Q: A histidine on a strand, flanked by helices and loops, marks the site on this target, a PTS EIIA type-2 domain-containing protein from Bacillota.

The target sequence is MAVKEILDKRVIDLDMTAKTKDEVIRHLAGLLMEAGYIQDLEGYVKDVYLRESEGITGIGNHVAIPHGKSDYVDHVGLAVGRTRDMVEWESYDEQPSDLFFLFAVPADSEGAKDHLRLIAELAGKLGNDSIMTKLQTAKSYDELLEAFA

The starting minibinder, 89 residues long, is MSERERYWRMFPLIIAALGLVRGKIRDGAKITPEDLRALLRRILRDLGIDPDDEEKVEVVREALDEFLEMIKGEESYEDLKRIVEVMFQ

Predicted starting complex, target first:
Amino acid sequence: MAVKEILDKRVIDLDMTAKTKDEVIRHLAGLLMEAGYIQDLEGYVKDVYLRESEGITGIGNHVAIPHGKSDYVDHVGLAVGRTRDMVEWESYDEQPSDLFFLFAVPADSEGAKDHLRLIAELAGKLGNDSIMTKLQTAKSYDELLEAFA
Amino acid sequence: MSERERYWRMFPLIIAALGLVRGKIRDGAKITPEDLRALLRRILRDLGIDPDDEEKVEVVREALDEFLEMIKGEESYEDLKRIVEVMFQ
Repeated sequence: MAVKEILDKRVIDLDMTAKTKDEVIRHLAGLLMEAGYIQDLEGYVKDVYLRESEGITGIGNHVAIPHGKSDYVDHVGLAVGRTRDMVEWESYDEQPSDLFFLFAVPADSEGAKDHLRLIAELAGKLGNDSIMTKLQTAKSYDELLEAFA
Repeated sequence: MSERERYWRMFPLIIAALGLVRGKIRDGAKITPEDLRALLRRILRDLGIDPDDEEKVEVVREALDEFLEMIKGEESYEDLKRIVEVMFQ
């Protein structure tokens, strides 16, 4: 399962006005709920916050990968957001983030495996400067897809 | 909290770091074995795991071996296996 195969334009917002971690997470989780990936917004958000409390999800270069294994997730989903302004987010390079990949992961062994494969692929793309520039400047779903080609 | 529960907390972050390193190497970055070992120690400390606590570090290594087994046969396997081997030397 590749990132390109699970990208869904319904759960992508590249021009978010969110200014806080909570606003980012809740907006992206709302997109996932509207598109049918999750069944209980507050329950899912609580599971994401549980994970956030246990370790950082900012991976550097202004990117964060919030995620939460949850009984409220029906199938693997990936919401993508970019905010107009930098958002404070715990990151190992101690920089804020403005590009967010929110993984919705079912609470089962197949979901966990899919999640790890997707994260490894995503992070590999983020380590490529040309691809990272495409992700930081994409203005549409089609441009975003090109970064994962 | 069990050691397996701590592993789940930090495992996605470690996987992300492995993927990032692989991507940088494929893009031509010069990353030394010492750079990889330093990165592992920093990640462990940021997650509250003492890098000198051999028992807890071994739990992390075992979890990464499980991950590598899951991706055996994928194009990235050999690269990621090598990175893990070097990180834990």

How do they fit together?

A: The structures and all effects on binding are computed estimates, untested by experiment. The binder's first helix supplies most of the interface: its Pro12 rests on that histidine, His67, and its Phe11, Ile15 and Leu20 meet a nonpolar stretch of the target formed by Leu116, Ala120 and Leu126. The third helix and the following loop add contacts alongside.

Q: What does Ala17→Gln, in the first helix, do to the binder's affinity?

A: It raises predicted affinity greatly. Alanine has no lasting contact, whereas glutamine reaches target Tyr92, lying against it and hydrogen bonding to it. Binder Arg42 also comes to rest on Tyr92, and binder Ala16 on target Ile119. The longer side chain probably fills a gap beside the ring. This variant becomes the parent, the design that further mutations build on.

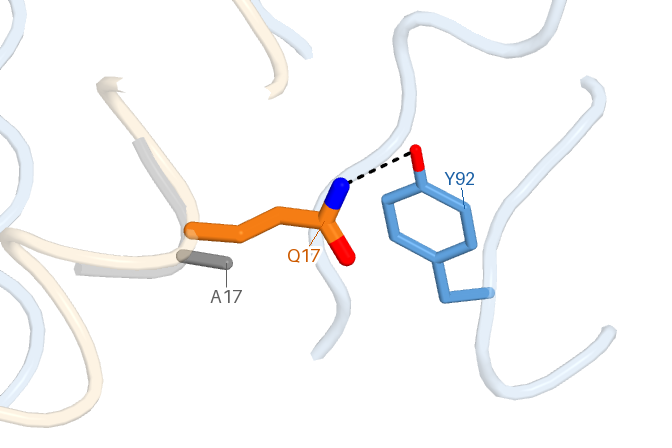
Ala17→Gln is shown beside target Tyr92, with the old side chain gray, the new one orange and the target blue. Only one of the repeated predictions is pictured each time, with dashes for its possible hydrogen bonds; the text counts only contacts that most of the models share.

Q: Do Leu13→Ser, Gln17→Leu and Gly23→Tyr together help or hurt?

A: They hurt badly in the prediction. In the parent's first helix, Leu13 and Gln17 both touch target Tyr92, while Gly23 only grazes target Gly124, Gly127 and Asn128. The variant cannot be placed reliably on the target, so its contacts are unknown. Lost nonpolar bulk at 13 or crowding at 23 could contribute, but no single mutation can be blamed.

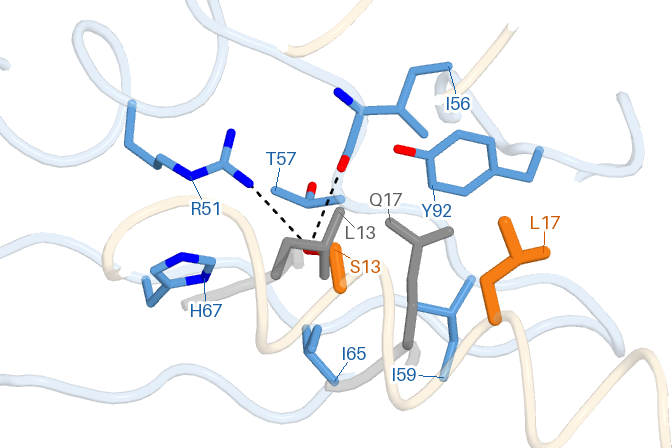
Leu13→Ser and Gln17→Leu are shown with target residues including Ile59, His67 and Tyr92.

Q: How would you rate Leu20→Phe: helpful, harmful or neutral?

A: Harmful to modeled binding on this parent. Leucine, in the first helix, touches target Leu126, and phenylalanine keeps that contact while adding target Ala123 and Gly127. The wider contact does not explain the decline, and the parent keeps leucine.

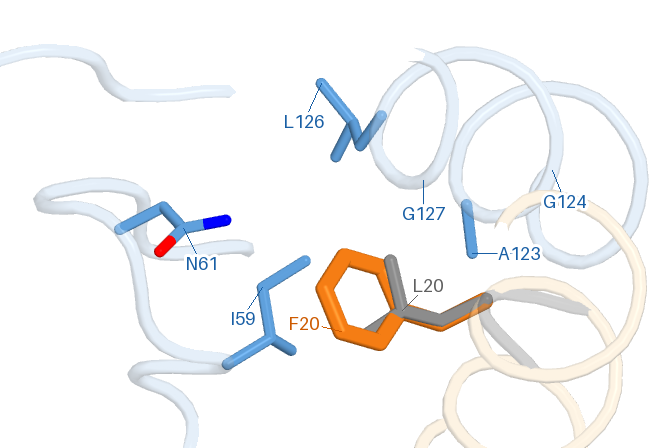
Leu20→Phe is shown near target Ile59, Ala123, Leu126 and Gly127.

Q: Does Asp27→Tyr make the binder less effective?

A: Yes, it is predicted to be far less effective. Near the end of the first helix, Asp27 hydrogen bonds to target Asn128 and the backbone of Asp129, despite the latter's matching charge. Tyrosine merely leans on Asn128. A short carboxylate is well suited to accepting hydrogen bonds from a backbone, and that seems to outweigh the repulsion. Asp27 stays.

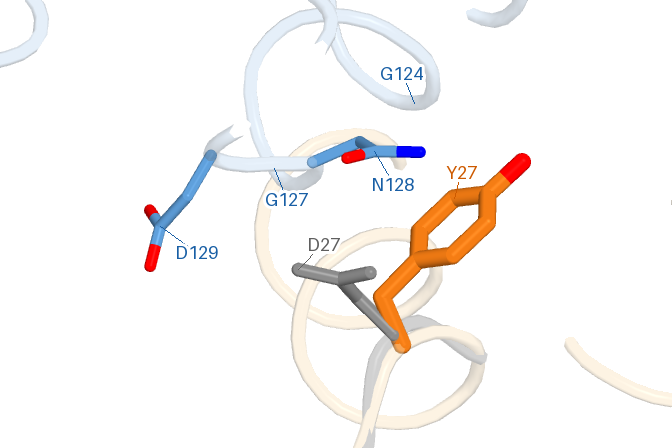
Asp27→Tyr is shown with target Gly124, Gly127, Asn128 and Asp129.

Q: What happens to affinity with Glu74→Asp?

A: Nothing meaningful; computed affinity holds steady. This binder loop residue forms a salt bridge with target Arg117 at either length, and the backbone of binder Met70 gains a hydrogen bond to the same arginine. The flexible arginine can presumably accommodate the shorter acid. With no clear gain, the parent retains Glu74.

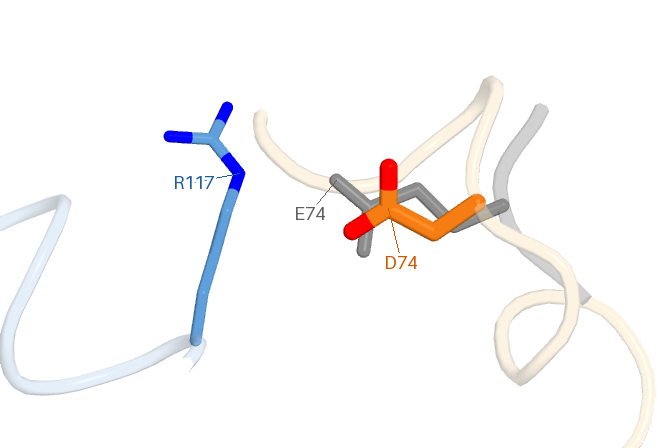
Glu74→Asp is shown beside target Arg117.

Q: Does Glu74→Tyr help or hurt?

A: It hurts predicted binding severely. Tyrosine lies against target Arg117 but cannot form the salt bridge. Binder Phe11 also loses target Leu116, and binder Met70 loses Arg117, although binder Leu13 and Leu20 pick up target His67 and Ile59, respectively. Taken with the aspartate result, this suggests that negative charge is what matters at 74. The parent is unchanged.

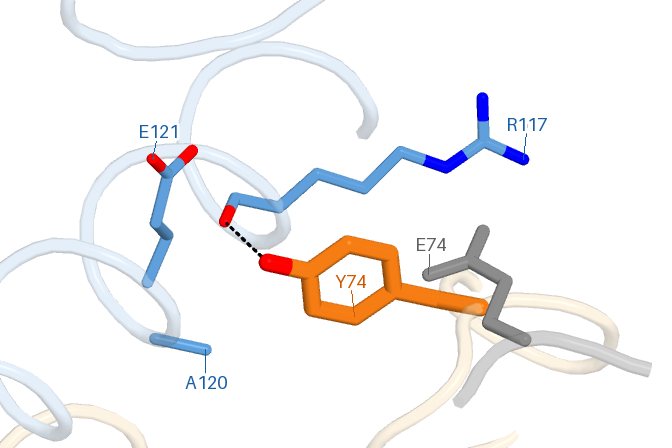
Glu74→Tyr is shown with target Arg117, Ala120 and Glu121.

Q: How does Pro12→Asp rate: a help, a hindrance or neutral?

A: A hindrance, as modeled. From the first helix, proline nestles against target His67, His115 and Leu116. Aspartate hydrogen bonds to His67 and forms a salt bridge with target Arg51, but leaves His115 and Leu116, and binder Arg9 stops packing against target Glu54. The new polar bonds probably fail to repay the lost packing and the cost of stripping water from a charge. Pro12 stays.

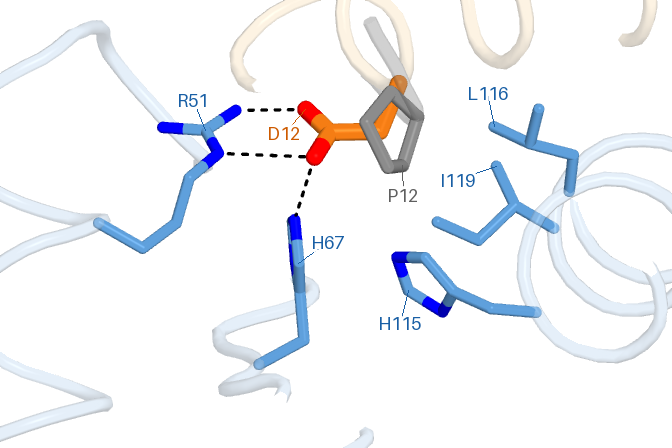
Pro12→Asp is shown among target Arg51, His67, His115, Leu116 and Ile119.

Q: Does Asp46→Lys, in the second helix, weaken binding?

A: Yes, binding is expected to weaken. Aspartate hydrogen bonds to target Tyr92, whereas lysine rests against it and pairs with target Glu94. The first helix's contacts shift too: Ile15 loses target Leu116 as Trp8 gains it, Ala16 trades target Ile119 for Ile59, and Gln17 bonds to the Ile59 backbone. The lost hydrogen bond or this rearrangement may outweigh the new salt bridge. Asp46 is kept.

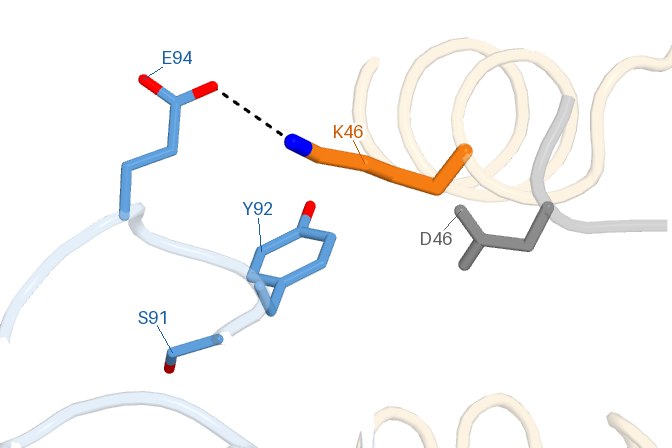
Asp46→Lys is shown with target Ser91, Tyr92 and Glu94.

Q: What does Ile15→Val do to affinity?

A: Predicted affinity stays about level. In the first helix, isoleucine touches target Leu116, Ile119 and Ala120, and valine gives up only Ile119. Binder Arg6 meanwhile gains a hydrogen bond to the backbone of target Glu54. The smaller branched side chain apparently covers enough of this nonpolar patch, but the parent keeps Ile15.

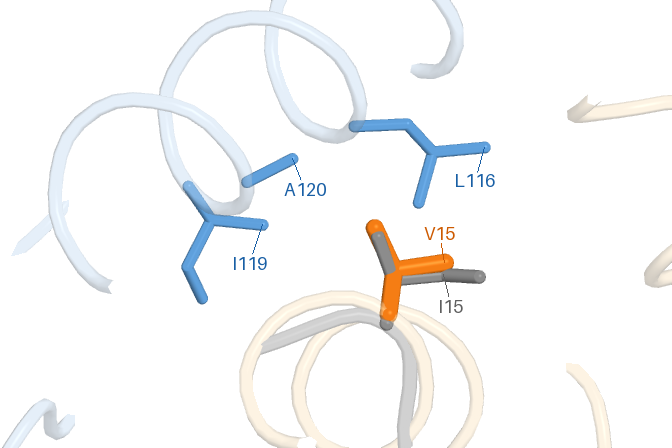
Ile15→Val is shown against target Leu116, Ile119 and Ala120.

Q: Does Gln17→Leu on its own help or hurt?

A: Neither, by the prediction. Leucine loses the hydrogen bond to target Tyr92 but still presses against it, so glutamine's advantage over alanine probably owes more to reach than to that bond. This mutation alone also cannot account for the earlier decline with Ser13 and Tyr23. Gln17 remains.

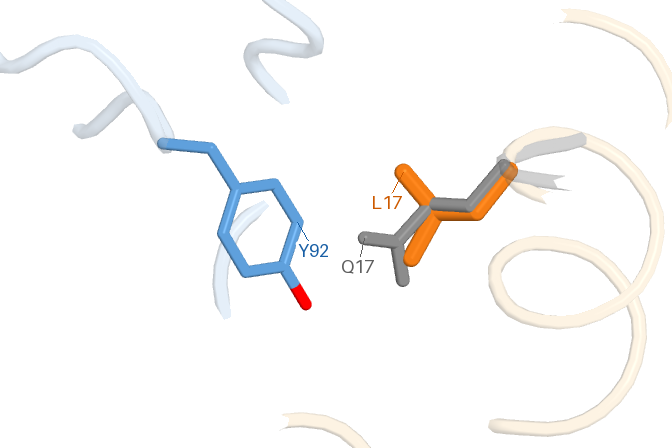
Gln17→Leu is shown beside target Tyr92.

Q: How would you rate Arg6→Gly, Phe11→Pro and Leu13→Lys together?

A: Harmful to computed binding. All lie in the first helix. Position 6 has no stable contact either way, and Pro11 loses the phenylalanine's contact with target Leu116. Lys13 leaves target Tyr92 for Gly55 and a hydrogen bond to the Glu54 backbone. Binder Arg9 loses its salt bridge to Glu54, while new contacts include binder Met10 with Leu116. Glycine and proline can also destabilize a helix, but the causes cannot be separated. The parent stands.

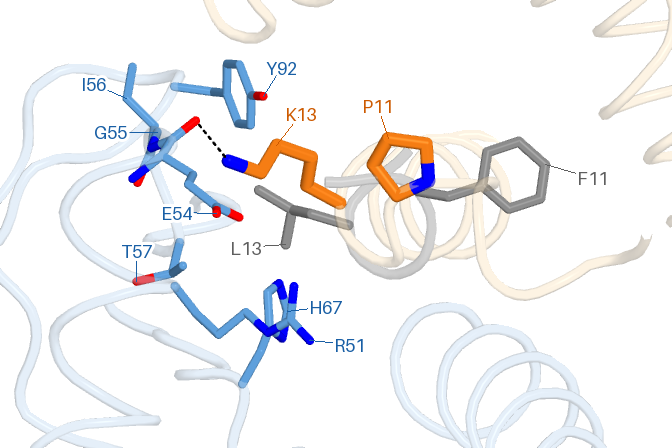
Leu13→Lys and Phe11→Pro are shown with target residues including Glu54, Gly55 and Tyr92.

Q: Does Leu13→Met make the binder less effective?

A: No, it is predicted to be more effective. Where leucine touches target Tyr92, methionine settles against target Thr57, Ile59 and His67, and binder Leu20 also gains contact with Ile59. A flexible, unbranched nonpolar chain seems to fit the space beside the histidine better. This variant, carrying Met13 and Gln17, becomes the parent.

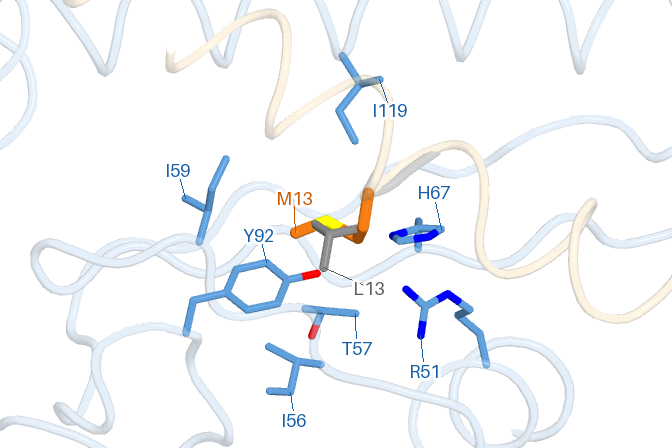
Leu13→Met is shown with target residues including Thr57, Ile59, His67 and Tyr92.

Q: How does Gln17→Glu affect affinity?

A: Modeled affinity hardly moves. Glutamate keeps both the packing and the hydrogen bond with target Tyr92, though binder Pro12 loses touch with target Ile119. This again suggests that reaching the ring matters more than exact chemistry. The parent keeps glutamine.

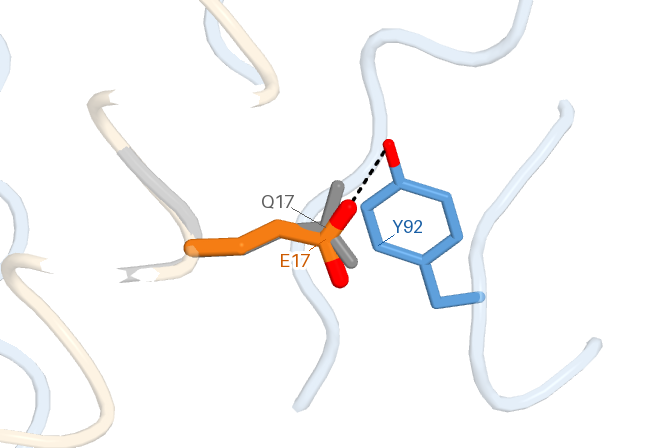
Gln17→Glu is shown next to target Tyr92.

Q: With Met13 in place, does Leu20→Phe help or hurt?

A: Neither; predicted binding is about the same. Leucine now touches target Ile59 and Leu126. Phenylalanine holds both and adds target Ala123 and Gly127, while binder Asp46 gains a hydrogen bond to target Tyr92. The earlier penalty is gone, perhaps because the ring can rest on Ile59 when Met13 is present. The parent is unchanged.

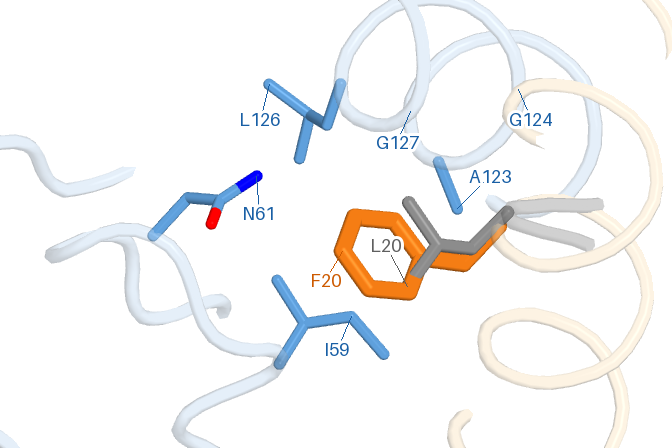
Leu20→Phe is shown among target Ile59, Ala123, Leu126 and Gly127.

Q: How do Ile15→Leu, Lys24→Asn and Glu74→Gln rate as a set?

A: Very harmful to modeled binding. In the parent's first helix, Ile15 covers target Leu116, Ile119 and Ala120, and Lys24 touches target Gly127, while Glu74 in the loop pairs with target Arg117. No dependable arrangement of the complex emerges for the variant, so its contacts are unknown. Losing the charge at 74 is a plausible cause, given the tyrosine result, but either of the other mutations could contribute. None is carried forward.

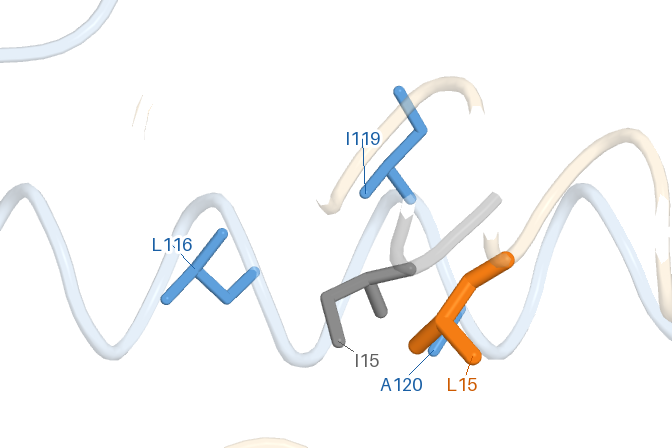
Ile15→Leu is shown with target Leu116, Ile119 and Ala120.

Q: Do Tyr7→Val, Leu20→Phe and Ala63→Phe together make the binder less effective?

A: No, it is predicted to be more effective, and this variant becomes the parent. Phe20 keeps the leucine's contacts with target Ile59 and Leu126 and adds Gly127. Positions 7, in the first helix, and 63, in the third, have no persistent target contact before or after. Binder Trp8 gains target Ala112, and binder Pro12 loses target Ile119. Since Phe20 alone is neutral here, the gain appears to need at least one of the other mutations, possibly through the binder's own packing. The contacts do not settle it.

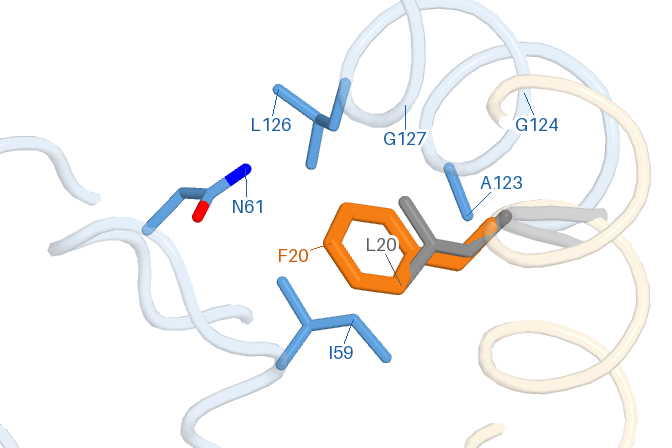
Leu20→Phe is shown with target Ile59, Ala123, Leu126 and Gly127.

Q: Which design comes out best overall?

A: That last variant, which is predicted to bind far better than the starting design. It carries Tyr7→Val, Leu13→Met, Ala17→Gln, Leu20→Phe and Ala63→Phe.

Its sequence is MSERERVWRMFPMIIAQLGFVRGKIRDGAKITPEDLRALLRRILRDLGIDPDDEEKVEVVREFLDEFLEMIKGEESYEDLKRIVEVMFQ

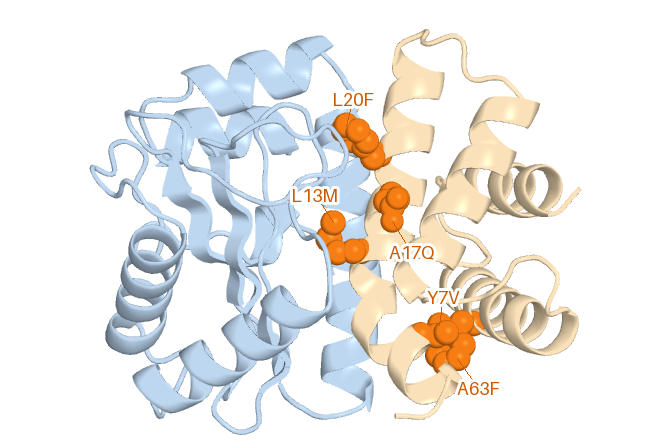
The whole final complex is shown with the target pale blue, the binder pale orange and the side chains that differ from the start as orange spheres.

Q: What does this target want from a binder?

A: The predictions favor a first helix with a largely nonpolar face. That means proline at 12 against target His67, His115 and Leu116, methionine at 13 beside target Thr57, Ile59 and His67, and isoleucine or valine at 15, which joins binder Phe11 on target Leu116. Position 17 does best with a side chain long enough to reach target Tyr92, and glutamine, glutamate and leucine serve about equally. Position 20 takes leucine, or phenylalanine once Met13 is present.

Around that face, the predictions favor acids: aspartate at 27 for hydrogen bonds to target Asn128 and the Asp129 backbone, aspartate over lysine at 46 near target Tyr92, and either acid at 74 to pair with target Arg117. They argue against aspartate at 12 and, strongly, against tyrosine at 27 or 74. Serine or lysine at 13 and proline at 11 also look unfavorable, though they appear only alongside other mutations. A new salt bridge that displaces existing contacts, as at 12 and 46, is a poor trade in these models.